# Editing a nanobody against a bacterial DUF5615 domain-containing protein

The surface that this nanobody covered on its target, a bacterial DUF5615 domain-containing protein, consisted of one face of a helix, a neighboring strand and the loops beside them. It mixed nonpolar side chains with polar and positively charged ones.

Target sequence: MKIKLYLDEDVPLAFAQALINRGVNVFTTQTVKNDGKSDEEQLNYATKEGRTIFTHNKRDFMILHNECLGKGKEHARIILSDQMPVGILLRRFMKLWFSLNDTAVRNRLEFLSNWR

Starting nanobody sequence: EVQLVESGGGLVQPGGSLTLSCAASGFTSRINDMAWYRQAPGKKRELVAFISDGRDTFYMDSVKGRFTISRDNAKNSVYLQMNSLRAEDTAVYYCAANGWDGTSFSWGQGTLVTVSS

Computed backbone of the complex, before any changes:
């Protein structure tokens, strides 16, 4: 079972389209009308929907991850990436996507830079 | 049973340095994330620094540039090098870690750091 994505609003729509063209199941904050909601609300939505959240907001999601682990609160997998050209985002994510499955351990924080 | 044991705390003058160590044992899976937290008197426990199993690091702004987190996976240990210490760094410092099974943080008992002139 492959990862289903939830893309944060700061992620380029061109990246979302490229992922969809490759058969990745993708929701965006825009398509589910969650744009403008807090980072905690976005993570909660991804958790409820069984989706991995992809974001460029590394600092705030690092803090949320650590808060969840400290409180014993489960959260969806988080993928963190710097802002980069879509071709680089796509290459790195597709390596991750083929290597991981949806049965991976919960509460995971992934750094896209580790998938070069 | 999971155990995290901190050491290296003590009394130092402002501008001084300390190295904290934390050894983890009893995890049934390999250790995933490791972190240092601190709790000053009358305050909530707060994140100080974080290190992933891939060695990606994160620091809160109050310590960035002064503190360095590192880990030794062969010893299941995490370290905090604290330089240029200030009075506001006075706190009990806690080690935290979770396993690859996705459990929440397990916590150590803490080590006291006092920065006083």
């Amino acid at each position: 079972m492959k990862i289903k994505l939830y893309l944060d609003e700061d992620v380029p729509l061109a990246f979302a389209q490229a992922l969809i063209n490759r058969g990745v199941n993708v929701f965006t904050t825009q398509t589910v009308k969650n744009d403008g909601k807090s980072d905690e609300e976005q993570l909660n939505y991804a958790t409820k929907e069984g989706r991995t959240i992809f974001t460029h907001n590394k600092r705030d999601f690092m803090i949320l991850h650590n808060e969840c682990l400290g409180k014993g609160k489960e959260h969806a997998r988080i993928i963190l990436s710097d802002q980069m050209p879509v071709g680089i985002l796509l290459r790195r994510f597709m390596k991750l996507w083929f290597s991981l499955n949806d049965t991976a351990v919960r509460n995971r924080l992934e750094f896209l830079s580790n998938w070069r | 049973e999971v155990q995290l044991v901190e050491s290296g705390g003590g009394l130092v003058q402002p501008g001084g340095s300390l190295t904290l160590s934390c050894a983890a044992s009893g995890f049934t899976s390999r250790i995933n994330d490791m972190a240092w937290y601190r709790q000053a008197p009358g305050k909530k426990r707060e994140l100080v620094a974080f290190i992933s199993d891939g060695r990606d690091t994160f620091y809160m702004d109050s310590v960035k540039g002064r503190f360095t987190i590192s880990r030794d996976n062969a010893k299941n240990s995490v370290y905090l090098q604290m330089n240029s210490l200030r009075a506001e760094d006075t706190a009990v410092y806690y080690c935290a870690a979770n396993g690859w099974d996705g459990t929440s943080f397990s916590w150590g008992q803490g080590t006291l750091v006092t920065v006083s002139s």

Residues are numbered sequentially along each chain, not by an antibody convention. The target helix presented R59, M62, I63, H65, N66, L69 and G70, and the strand presented R108, L109 and F111. The nanobody met them with its three complementarity-determining regions (CDRs) and part of its framework.

Each variant carried one edit to the current lead, meaning the best design up to that point. All structures and changes in binding described here were predicted by computation, and none was measured.

## F58→E

Changing F58 in the binder's CDR2 to glutamate gave a variant predicted to bind much more weakly than the starting design. The phenylalanine had rested against R59, M62 and I63 on the target helix, whereas the variant could not be placed on the target with confidence.

A glutamate near target R59 might have formed a salt bridge, but M62 and I63 offered only nonpolar surface, and putting a charge against them was probably costly. The starting design remained the current lead.

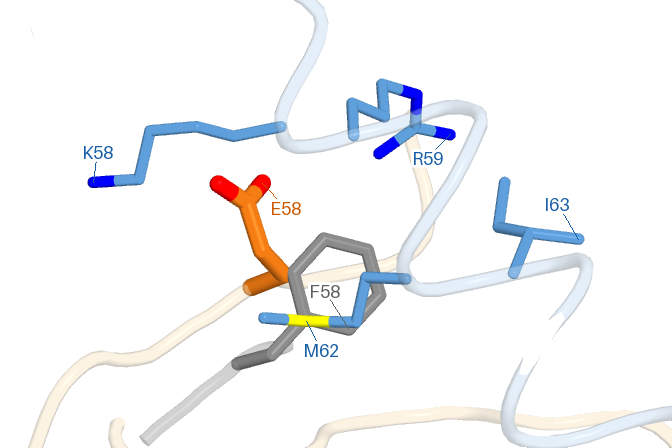
The F58→E edit, with the old side chain in gray, the new one in orange, and target K58, R59, M62 and I63 in blue. Throughout, dashed lines are the polar contacts of just the one model drawn; a bond that most other predictions lack is treated as absent in the text.

## S104→T

The CDR3 edit S104→T was predicted to be advantageous. Serine had lain against target G72, and threonine kept that contact while also reaching target L69. Elsewhere, binder S52 gained a contact with target F111.

Threonine retains the hydroxyl of serine and adds a methyl group, which plausibly gave the target leucine more nonpolar surface to meet. This variant became the current lead.

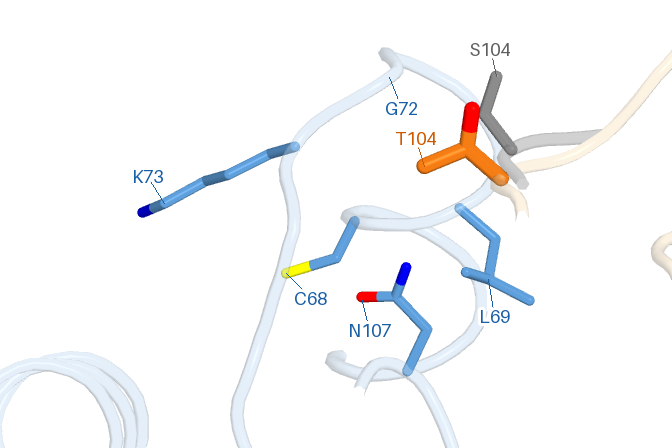
The S104→T edit beside target C68, L69, G72, K73 and N107.

## N32→L

With N32→L in CDR1, the nanobody was predicted to bind much more weakly. The asparagine had only grazed target R108, while the leucine lay against target N114.

That exchange of contacts did not explain so large a loss. The asparagine may have helped to shape its own loop, a role that interface contacts would not reveal. The edit was discarded.

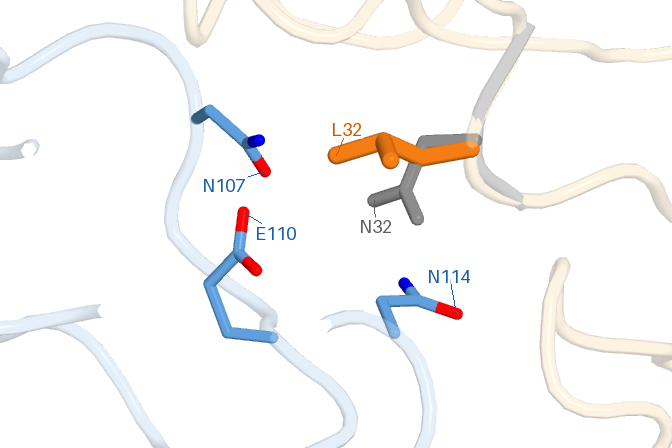
The N32→L edit near target N107, E110 and N114, with the old binder laid onto the new pose.

## F50→L

In CDR2, F50→L was predicted to be severely damaging. The phenylalanine had spanned two parts of the target, touching M62, H65 and N66 on the helix and L109 and F111 on the strand. With leucine, no reliable arrangement of the complex emerged.

Leucine is also hydrophobic, so the result suggested that the size and flat shape of the ring mattered here. The current lead kept F50.

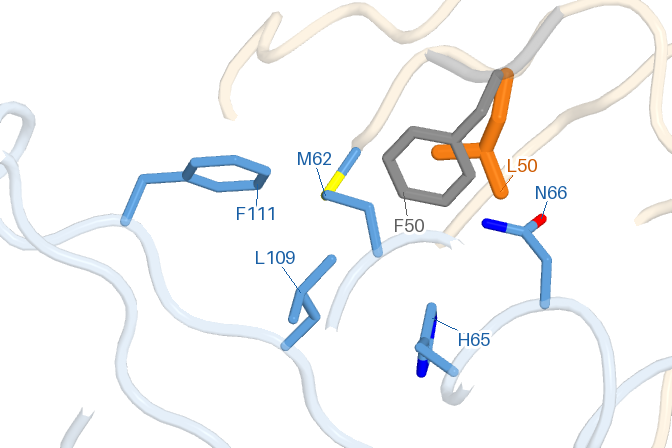
The F50→L variant laid onto the earlier design's pose, among target M62, H65, N66, L109 and F111.

## F105→Y

The variant carrying F105→Y in CDR3 was predicted to bind more tightly. Phenylalanine had contacted target L69 and shared a backbone-to-backbone hydrogen bond with it. Tyrosine preserved both interactions, added contact with target N66 and G70, and formed a hydrogen bond to N66.

The likely advantage was that a hydroxyl could engage a polar neighbor without sacrificing the fit of the ring. The edit joined S104→T in the current lead.

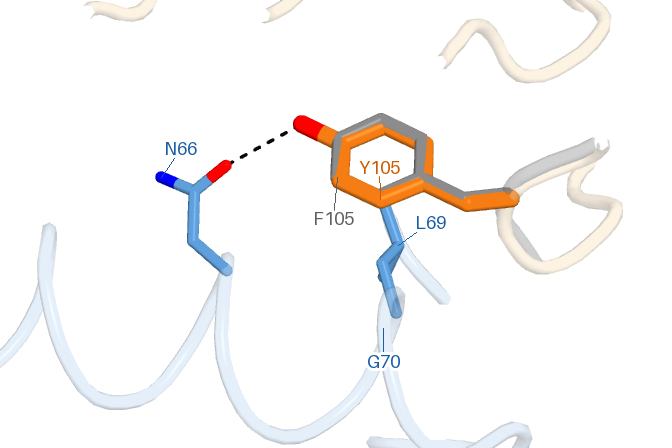
The F105→Y edit beside target N66, L69 and G70.

## D56→L

Replacing D56 in CDR2 with leucine was predicted to be damaging. The aspartate had touched target F111 and made a hydrogen bond to target N114. Leucine still met F111, but its side chain could not make that bond, and binder F50 lost contact with target M62.

A more hydrophobic partner for F111 apparently did not compensate for these losses, and D56 was retained.

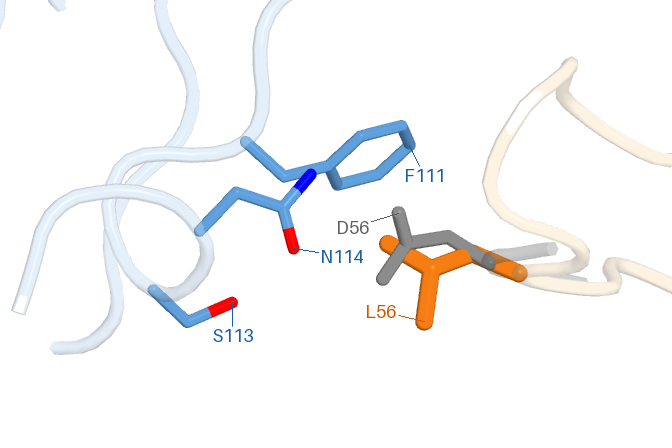
The D56→L edit with target F111, S113 and N114.

## F50→L in the presence of Y105

When F50→L was made in the current lead, which now contained Y105, the variant was predicted to bind much more weakly. The modelled nanobody sat differently on the target. Where phenylalanine had reached target M62, H65, N66, L109 and F111, leucine met only F111.

The agreement between two backgrounds strengthened the inference that leucine could not bridge helix and strand as the ring did. The edit was again set aside.

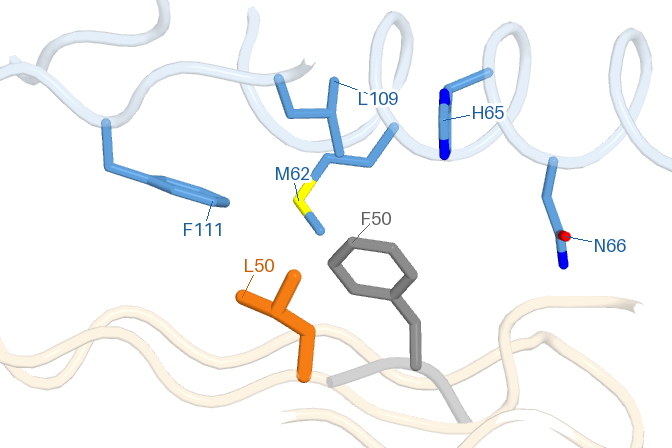
The F50→L edit with target M62, H65, N66, L109 and F111.

## W100→Q

The edit W100→Q in CDR3 was predicted to be highly damaging. Tryptophan had lain against target R108 and hydrogen-bonded to it through the binder's backbone. Glutamine only brushed R108 and the target's own L100, and the nanobody shifted.

Binder D33 and F50 lost their contacts with target H65, and binder Y37 lost its hydrogen bond to the backbone of target N66. New contacts, from Y37 to target L69 and from binder D56 to target S113, did not make up the difference. A broad indole ring is a good partner for arginine, and this pairing may have held the rest of the interface in register. W100 stayed.

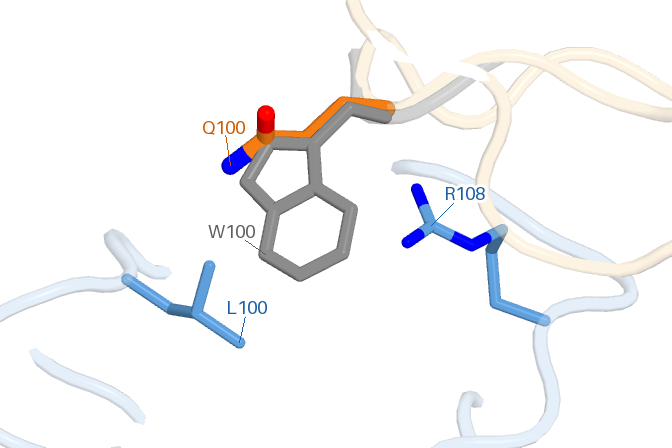
The W100→Q edit near target L100 and R108, with the old binder laid onto the new pose.

## F58→N

With F58→N in CDR2, the nanobody was predicted to bind far more weakly. Asparagine kept the contact with target M62 but gave up those with R59 and I63, and binder Y105 no longer rested against target N66.

Since asparagine is neutral, charge could not be the only way to harm this position. The common problem with glutamate and asparagine was more likely the loss of nonpolar surface. The current lead was unchanged.

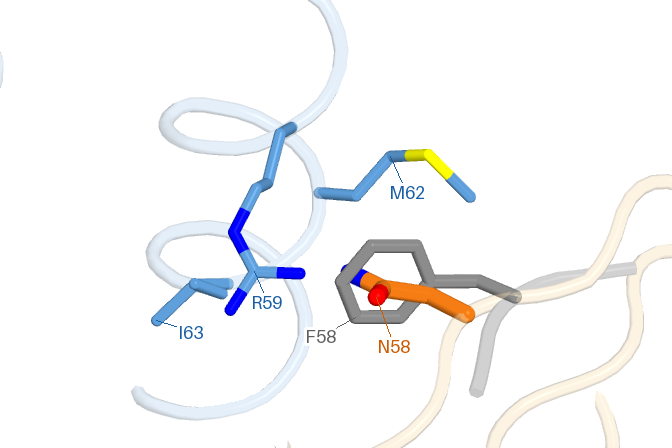
The F58→N edit beside target R59, M62 and I63.

## F50→N

Asparagine in place of the binder's F50 was predicted to be severely damaging. The ring's contacts with target M62, H65, N66, L109 and F111 gave way to a complex too uncertain to interpret.

Although H65 and N66 could in principle form hydrogen bonds with an amide, asparagine was probably too small and polar to fill this largely nonpolar site. The edit was not carried forward.

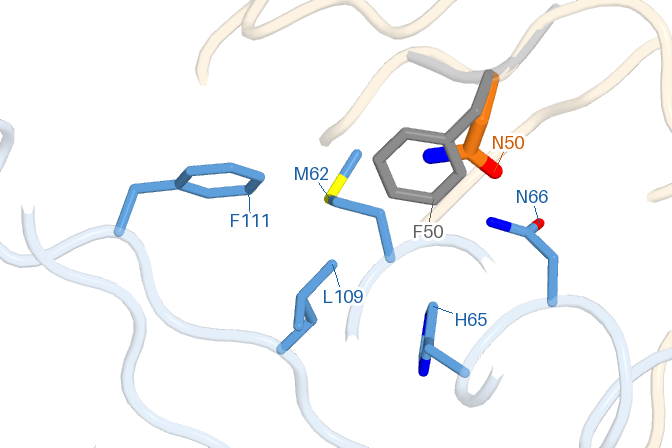
The F50→N variant laid onto the earlier design's pose, among target M62, H65, N66, L109 and F111.

## S52→G

The CDR2 edit S52→G was predicted to be tolerated, leaving binding about the same. In the current lead, serine made only a glancing contact with target F111, and glycine made no consistent contact at all. Binder Y105 also lost its close fit against target N66.

The serine side chain therefore seemed to contribute little. With no clear gain from removing it, the current lead kept S52.

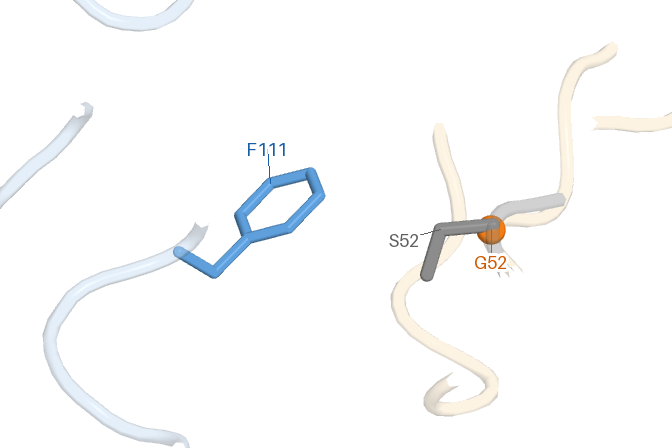
The S52→G edit near target F111.

## F58→L

Changing the binder's F58 to leucine gave a variant predicted to bind more tightly. Leucine touched the same target residues as phenylalanine: R59, M62 and I63. The backbone of neighboring binder Y59 gained a hydrogen bond to target R59, although binder T104 and Y105 lost their packing against target L69 and N66, respectively.

Unlike glutamate and asparagine, leucine preserved a nonpolar surface, and its smaller size may have let the adjacent backbone approach the arginine. This variant became the current lead.

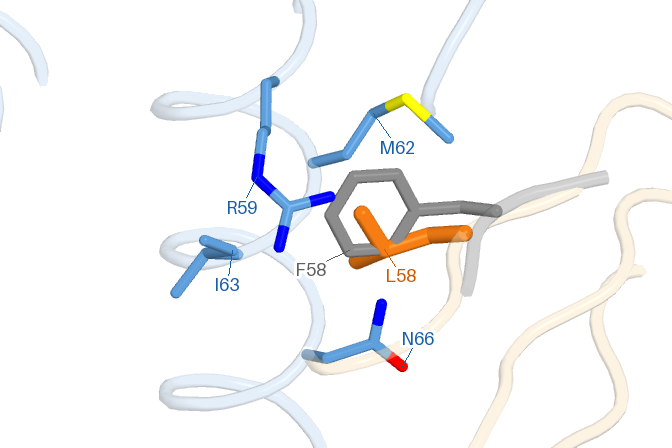
The F58→L edit beside target R59, M62, I63 and N66.

## D33→P

In CDR1, D33→P was predicted to be highly damaging. Aspartate had formed a hydrogen bond to target H65, whereas proline met target F111 in a shifted complex. Binder F50 lost contact with H65, and target R59 lost both its hydrogen bond with binder Y59 and its salt bridge with binder D61.

Binder Y37, D56 and Y105 found new partners in target L69, K58 and H65, respectively, without rescuing the variant. Proline both removes a carboxylate and constrains the backbone, and either effect could have been responsible. D33 was retained.

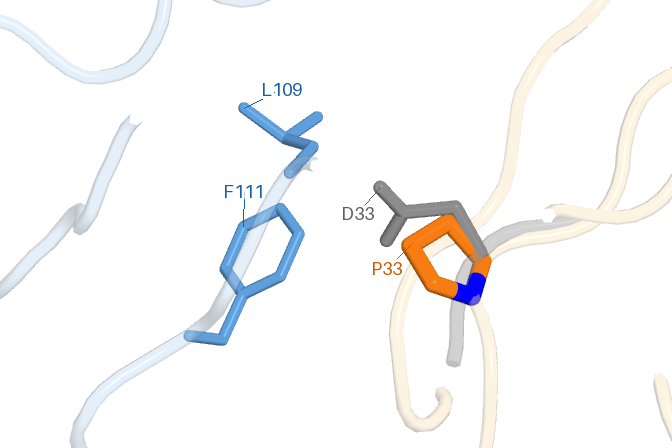
The D33→P edit near target L109 and F111, with the old binder laid onto the new pose.

## G102→A

The variant with G102→A in CDR3 was predicted to bind more weakly. The glycine backbone had made a hydrogen bond to target N107, but alanine only skimmed N107 and L69. Nearby contacts were redistributed: binder T103 met target E74 and N107, while binder T104 left target G72 and hydrogen-bonded to the backbone of target L69.

Glycine allows backbone shapes that are unfavorable for other residues, so even one added methyl group may have altered the loop. The edit was dropped.

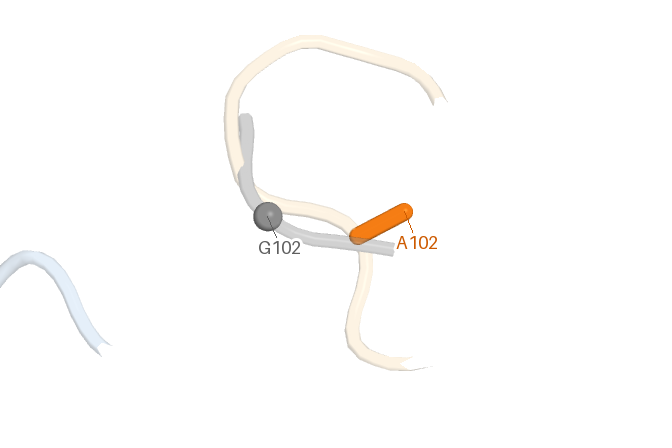
The G102→A edit, with the old binder laid onto the new pose and no target residue close enough to draw.

## T57→A

With T57→A in CDR2, the nanobody was predicted to bind about as tightly as before. Threonine and alanine each made only marginal contact with target M62, which suggested that this side chain did little at the interface despite lying between two sensitive positions. The current lead kept T57.

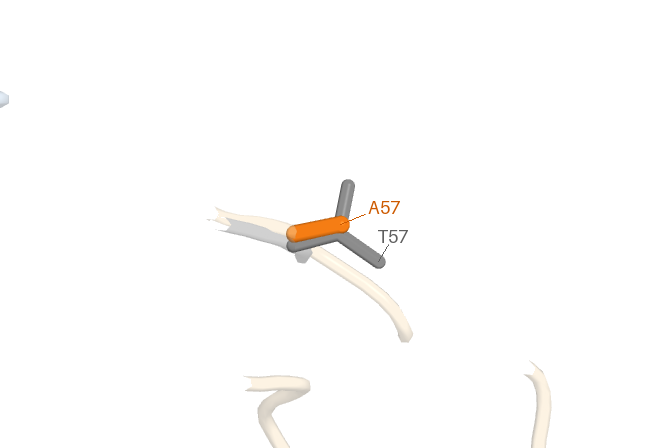
The T57→A edit, with no target residue near enough to be shown.

## L58→I

Exchanging the binder's L58 for isoleucine was predicted to be damaging. Both isomers contacted target R59, M62 and I63, so the local partners did not explain the difference. Farther away, binder T104 regained contact with target L69, while binder Y105 lost its backbone hydrogen bond to that residue.

Isoleucine branches closer to the backbone than leucine and may have seated the nanobody a little differently along the helix. L58 was retained.

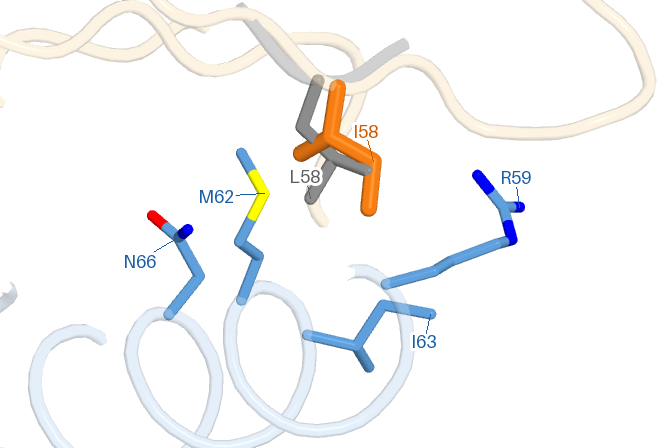
The L58→I edit beside target R59, M62, I63 and N66.

## F58→L, S104→T and F105→Y together

The best design overall carried these three edits. It was predicted to bind much more tightly than the starting nanobody, and its interface was modelled with confidence.

Final nanobody sequence: EVQLVESGGGLVQPGGSLTLSCAASGFTSRINDMAWYRQAPGKKRELVAFISDGRDTLYMDSVKGRFTISRDNAKNSVYLQMNSLRAEDTAVYYCAANGWDGTTYSWGQGTLVTVSS

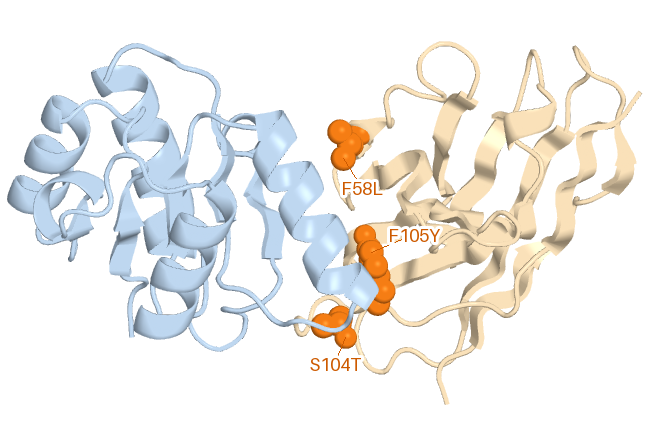
The final complex, with the target in pale blue, the binder in pale orange, and the side chains changed by F58→L, S104→T and F105→Y as orange spheres.

## What the target wanted from a binder

The predictions favored large aromatic side chains at two binder positions: F50, bridging the target's helix and strand, and W100, against target R108. Position 58 called for a nonpolar side chain against target R59, M62 and I63, with leucine preferred to both phenylalanine and isoleucine. Toward the other end of the helix, tyrosine at 105 combined contact with target L69 and a hydrogen bond to target N66, and threonine was preferred to serine at 104.

Polar contacts surrounded this core. Binder D33 engaged target H65, Y37 engaged the backbone of target N66, D61 and the Y59 backbone engaged target R59, and the G102 backbone engaged target N107. Binder Y37, Y59 and D61 were never edited, so their importance remained untested.

The predictions argued against smaller residues at binder positions 50 and 100, polar ones at 58, proline at 33, alanine at 102, and leucine at 32 or 56. Trimming the side chain at 52 or 57 was predicted to be tolerated. Overall, they favored conservative edits that kept a residue's existing contacts while adding another nearby.